# Minibinder design against an Entamoeba histolytica coiled-coil protein

D34 of the target, a coiled-coil protein from Entamoeba histolytica, stood out for engaging the starting binder through both its acidic side chain and its backbone. With target D27, E30 and D37, it formed an acidic patch facing helix 1 of the 82-residue minibinder, while binder helix 3 lay along target D8, R11, T12, K14 and T15. All structures and binding outcomes here were computed, and none was measured.

Target sequence: MVGLSKADVRRTFKTYAMGKNVITVDDAYEMFRDMDDGFKKTIDEFKVDFEQFDENKDEVLDVEEVWKLYKHYYPDEEY

Starting binder sequence: QNRKKLIRKLQRMLFRVLDKMKEEEGLSDEEYEEIKEEVKEIVSEFFEENEEVDLRTIYRFIEKLAEKLKELIREKLRRRNQ

Computed backbone of the complex, before any changes:
């Protein structure tokens, strides 16, 4: 369905984070919606998943946490 | 079919970058609409320069295309002050 490499996810993260080292829930939601035309989760459902990977509970994820969230959604893809 | 879908996807991604820049830089509505047309040109040129574009191609180049758009916006703002 999506099939992005870790490098592709990093480039996309950097774009949606506007060059910052962390991404907000709203920006990450837009990122996942754009990466996957079949992404059906609402912002509220996405926020629950986002928070599972927010280890510091500071309401942002770094790129490694986003990669883990990506793998959570697409566990059967080869990376 | 797939080409039109990929064009719309890339446009959407770059429009989101533009929306963020509008907020950060304080673009006027007129400047925003003008730059939206420039985004369409960036996308059109990308697809003309790359005969076989797939989803992976878009994600390979998204950072460079977004930076191109940001530079275009910043240059337009510099000219505004002249």

Each step made replacements in the working design, the best binder up to that point, and was judged against it.

## Step 1: K9V, K20L

In binder helix 1, K9 had a salt bridge to target D37 and a hydrogen bond to the D34 backbone. Binder K20 paired with target D27 and rested against M18. With K9V and K20L, affinity was predicted to decrease, and the working design stood. The variant could not be placed reliably, plausibly because two positive charges facing the acidic patch were gone.

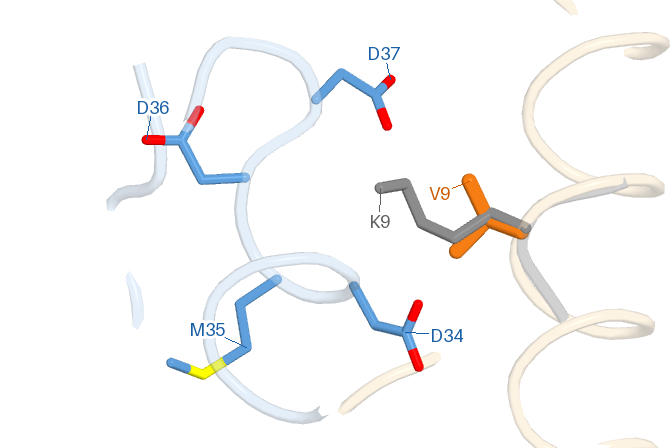
K9V overlaid on the earlier pose near target D34 and D37, with the old side chain gray, the new one orange and target residues blue. The close-ups each come from a single predicted structure, whose polar contacts are dashed; a bond that most other predictions lack is treated as absent in the text.

## Step 2: R16H, R56H, Y59F

R16 in binder helix 1 touched target Y16 and formed salt bridges with E30 and D34. In helix 3, binder R56 bonded to target D8 and the G3 backbone. Binder Y59 sat among target L4, D8, T12 and M35, with hydrogen bonds to R11 and the D34 backbone. The R16H, R56H, Y59F variant was modelled as affinity-enhancing and became the working design.

Binder H16 hydrogen-bonded to target D27 and lay against Y16 and E30, and binder M13 also reached target Y16. Binder F59 kept the tyrosine's packing without its hydrogen bonds, while H56 only grazed its old partners. A closer fit around target Y16 may have outweighed the lost salt bridges, though no replacement was tested alone.

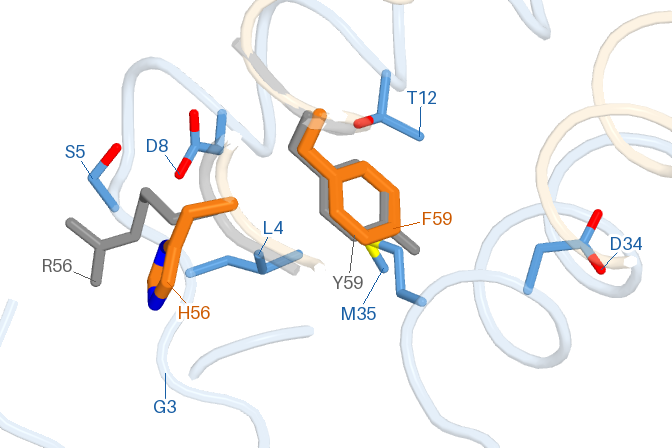
Y59F and R56H beside target G3, L4, D8, T12 and M35.

## Step 3: K9R, H56F, R60K

Binder K9 still held target D34 and D37. In helix 3, binder H56 brushed target G3 and D8, and binder R60 brushed target D8 and R11. The K9R, H56F, R60K form was predicted to perform far worse than the working design and was dropped. No dependable complex emerged. Both basic positions stayed positive, so side-chain shape may have mattered.

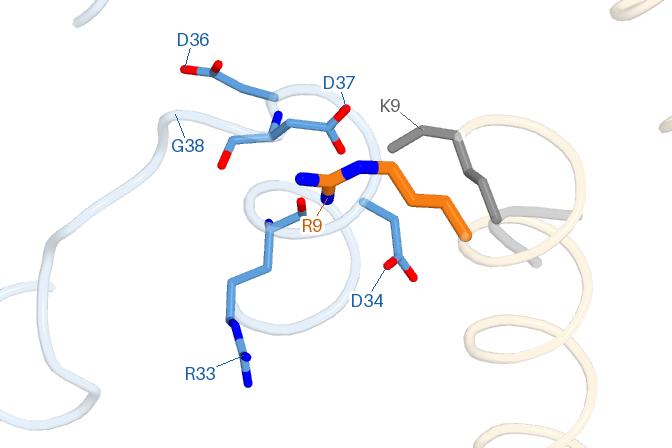
K9R overlaid on the earlier pose near target R33, D34, D36 and D37.

## Step 4: M13E, E24Q, I62M

In helix 1, binder M13 lay against target Y16 and D34, and binder E24 skimmed target M18. Binder I62, in helix 3, met target R11 and T15. With M13E, E24Q and I62M, the computed hold was much looser, and the variant was discarded. Its placement was uncertain, but a glutamate beside target D34 could have been repelled.

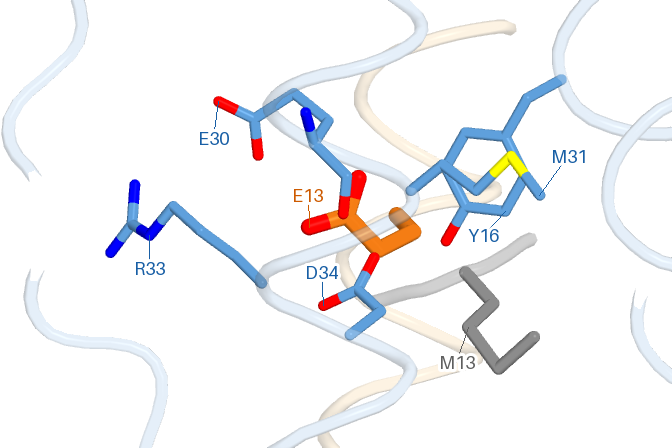
M13E overlaid on the earlier pose near target Y16, E30 and D34.

## Step 5: M21L, E24I

M21 in binder helix 1 rested on target M18, which binder E24 scarcely reached. After M21L and E24I, predicted binding deteriorated sharply, and neither was kept. No clear binding mode was found, so contacts could not explain the loss. Branched side chains may have suited this spot less than flexible methionine did.

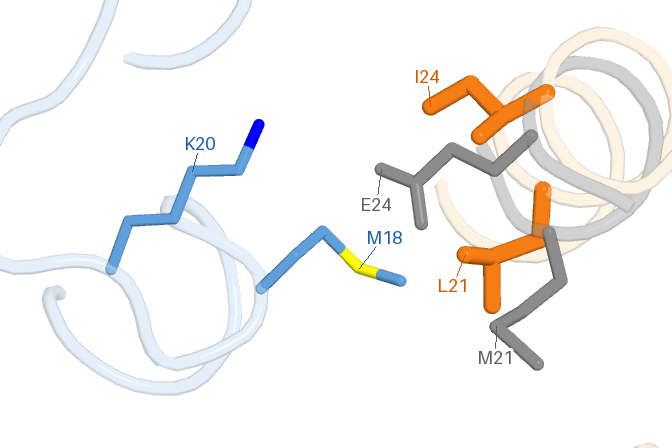
M21L and E24I overlaid on the earlier pose near target M18 and K20.

## Step 6: R60A, I62N

In helix 3, binder R60 made glancing contact with target D8 and R11, while binder I62 leaned on target R11 and T15. R60A with I62N was flagged as raising predicted affinity, and both were carried forward.

Binder N62 hydrogen-bonded to target T12 and T15, suggesting that an amide suited these hydroxyls better than a hydrocarbon did. Binder A60 remained peripheral, although removing a positive charge near target R11 may also have helped. The gain came despite binder M13 losing target D34 and binder M21 losing target M18.

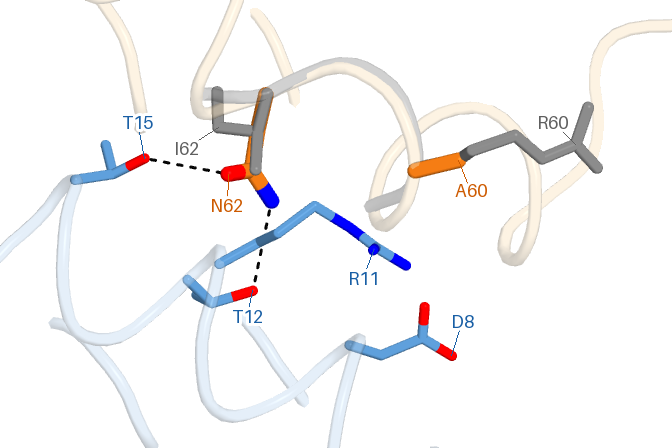
I62N and R60A beside target D8, R11, T12 and T15.

## Step 7: R12K, D19G, L55I

R12 in binder helix 1 formed salt bridges with target D34 and D37. Binder D19 (helix 1) and L55 (helix 3) had no lasting contact. With R12K, D19G and L55I, affinity was expected to increase, and all three entered the working design.

Binder K12 lay against target D34 without either bridge, and G19 and I55 stayed out of the interface. Elsewhere, binder K5 gained a salt bridge to target D37, binder K20 settled against target D27, and binder M21 regained target M18. Helix 1 may have seated better overall, for reasons not traceable to one replacement.

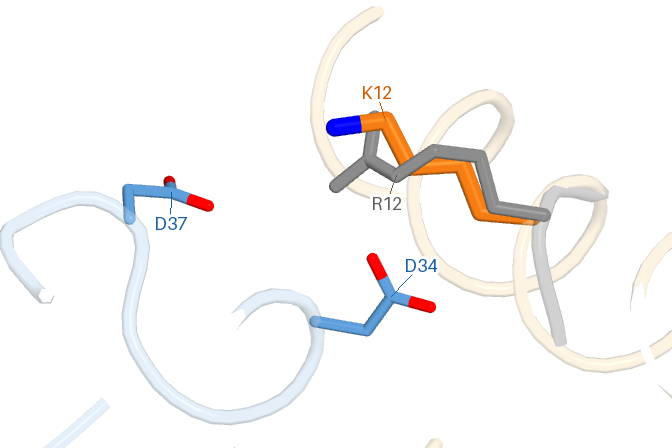
R12K beside target D34 and D37.

## Step 8: M21Y, N62L

Binder M21 touched target M18, and binder N62 bonded to target T12 and T15. The M21Y, N62L variant was modelled as strongly affinity-lowering and was set aside. Both new side chains met the same partners, but leucine could not hydrogen-bond to the threonines, and binder H16 and K20 lost contacts with target D27. These losses probably outweighed new bonds from binder K12 and H56 to target D34 and G3, respectively.

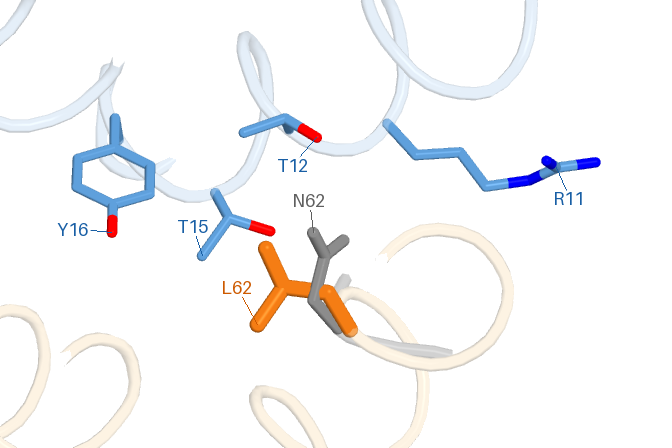
N62L beside target R11, T12, T15 and Y16.

## Step 9: M21Y, N62L, K70F

The same pair was joined by K70F, replacing a helix 3 lysine that hydrogen-bonded to the target M18 backbone. This form was predicted to perform far worse than the working design, which was retained. Binder F70 lay against target M18 without that bond, and binder E63 gained a salt bridge to target K14. The hydrogen bonds from binder positions 16 and 62 were again missing, a likely cost.

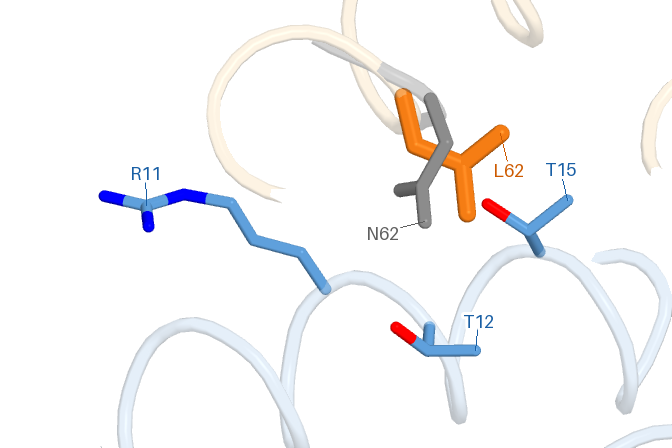
N62L beside target R11, T12 and T15.

## Step 10: M21Y, N62L, R79K

Here the pair came with R79K, at a helix 3 position with no regular target partner. The computed hold was much looser, and nothing was kept. Binder K79 stayed uninvolved, Y21 and L62 packed as before, and packing on target D27 was again lost. The shared pair was the likely cause, though its two members were never separated.

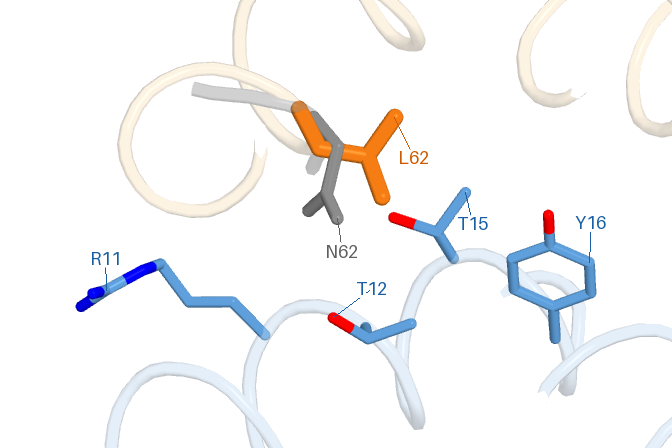
N62L with target R11, T12, T15 and Y16.

## Step 11: I55L, N62S, K70E

In binder helix 3, I55 had no stable partner, N62 held the two target threonines, and K70 bonded to the target M18 backbone. After I55L, N62S and K70E, predicted binding deteriorated greatly, leaving the working design unchanged. The model settled on no trustworthy arrangement. Serine may have been too short to span both threonines, and glutamate could not donate lysine's hydrogen bond.

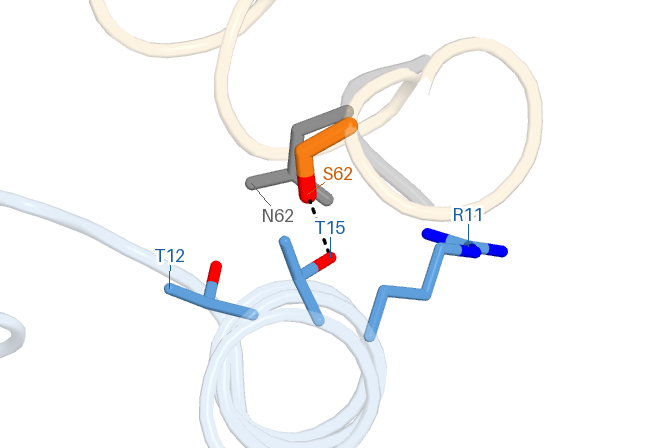
N62S beside target R11, T12 and T15.

## Step 12: K9M, F59E, E63A

Binder K9 engaged target D34 and D37, and binder F59 nestled among target L4, D8, T12 and M35. E63 in binder helix 3 contacted target R11, K14 and T15. K9M, F59E and E63A were flagged for a steep fall in predicted affinity and were rejected. The complex was poorly defined. A carboxylate in a partly hydrophobic pocket beside target D8 was a plausible contributor.

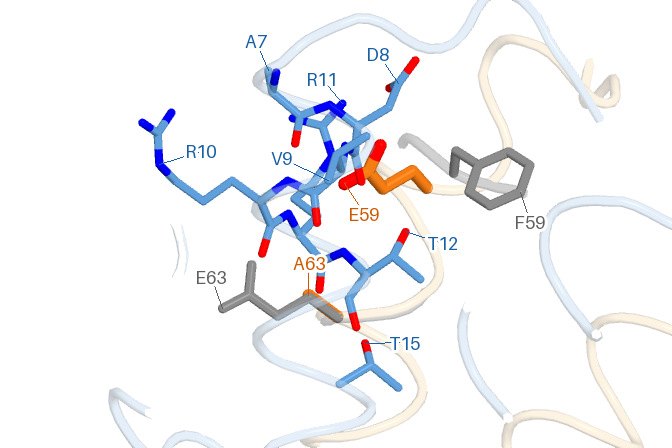
F59E and E63A overlaid on the earlier pose near target D8, R11, T12 and T15.

## Step 13: K9E, F59L, K70R

Binder K9 paired with target D37, binder F59 reached target L4 and M35, and binder K70 bonded to target M18. With K9E, F59L and K70R, affinity was expected to decrease greatly, so the working design stayed.

Binder E9 only grazed target D34 and M35, and binder R70 touched target M18 without the hydrogen bond. Binder L59 met just target D8 and R11, and binder N62 lost its bond to target T12. Charge repulsion and an underfilled pocket probably both contributed.

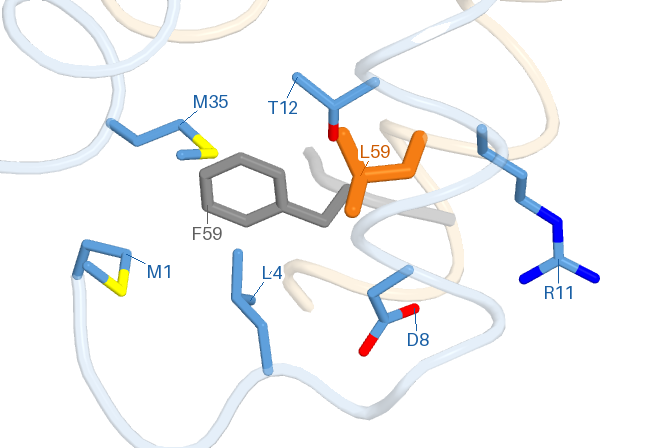
F59L beside target L4, D8, R11, T12 and M35.

## Step 14: M13V, A60W, E63Q

Binder M13 touched target Y16, binder A60 skimmed target D8 and R11, and binder E63 lay along target R11, K14 and T15. The M13V, A60W, E63Q variant was modelled as strongly affinity-lowering and was not adopted.

Binder V13 kept target Y16 and binder W60 leaned on target R11, but Q63 hardly reached its partners. Binder F59 lost its backbone hydrogen bond with target R11, and binder A66 left target T15. The bulky tryptophan may have propped helix 3 away.

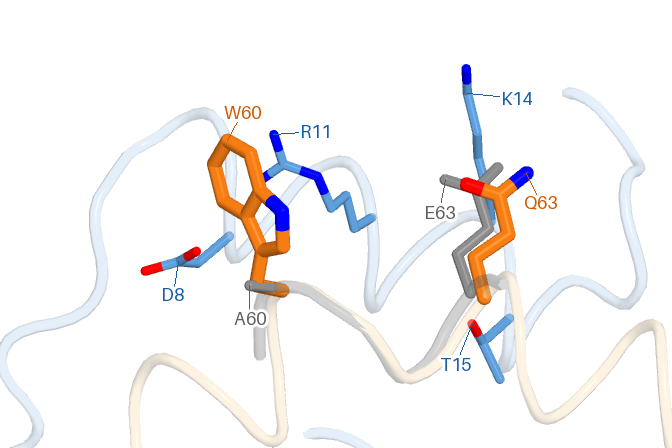
E63Q and A60W beside target D8, R11, K14 and T15.

## Step 15: K9H, N62P, E63L

Binder K9 bonded to the acidic patch, binder N62 to the target threonines, and binder E63 rested on target R11 and K14. With K9H, N62P and E63L, the computed hold was far looser, and the variant was dropped. Its position was unresolved. Proline probably strained helix 3 while removing the amide, and mostly neutral histidine was unlikely to replace lysine's salt bridge.

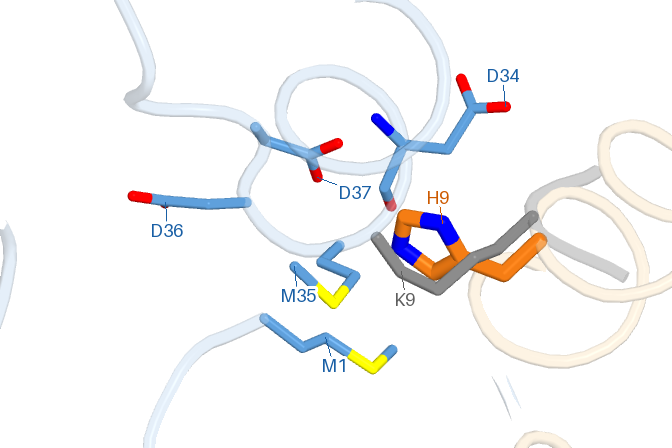
K9H near target D34, M35, D36 and D37.

## Step 16: K9A, K12E, A66E

Binder K9 and K12 both met target D34, and A66 in binder helix 3 sat against target T15. After K9A, K12E and A66E, predicted binding deteriorated severely, and the working design stood. No convincing complex formed in the model. Helix 1 had probably lost attraction to the acidic patch, and glutamate may have been too large for alanine's place.

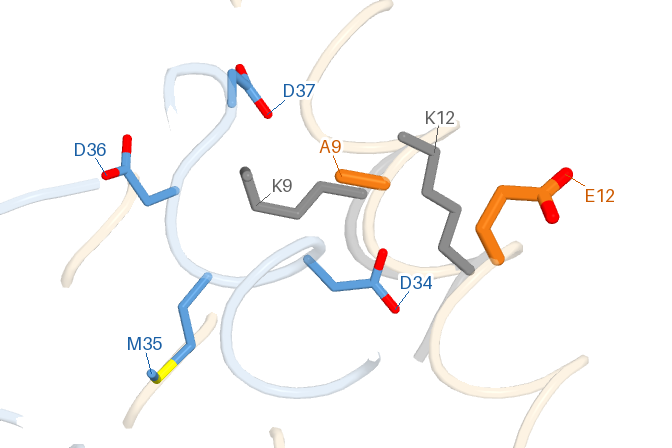
K9A and K12E overlaid on the earlier pose near target D34, D36 and D37.

## Final design

The best design came from step 7 and carried R12K, R16H, D19G, L55I, R56H, Y59F, R60A and I62N. It was predicted to bind far better than the starting binder, with a confidently modelled interface.

Final binder sequence: QNRKKLIRKLQKMLFHVLGKMKEEEGLSDEEYEEIKEEVKEIVSEFFEENEEVDIHTIFAFNEKLAEKLKELIREKLRRRNQ

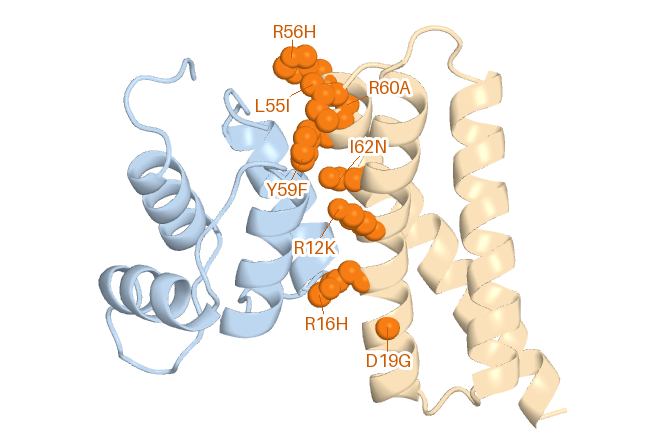
The final complex, with the target pale blue, the binder pale orange and side chains that differ from the start as orange spheres.

## What the target wanted from a binder

Because replacements came in groups, preferences at single positions remained inferences. On binder helix 1, the predictions favored lysines at 5, 9, 12 and 20 facing target D37, D34 and D27, and a histidine at 16 bonding to target D27. They also favored hydrophobic contact from binder M13 to target Y16, and from binder V17 and M21 to target M18.

On helix 3, they favored phenylalanine at 59 against target L4 and M35, and asparagine at 62 linking target T12 and T15. Binder E63 beside target R11 and K14, a small residue at 66 and lysine at 70 completed that face.

The predictions disfavored variants with acidic residues at binder positions 9, 12, 13, 59, 66 or 70, leucine or tyrosine at 21, leucine at 59, tryptophan at 60, or leucine, serine or proline at 62. Every variant that replaced binder K9, even with arginine, was predicted to bind less well.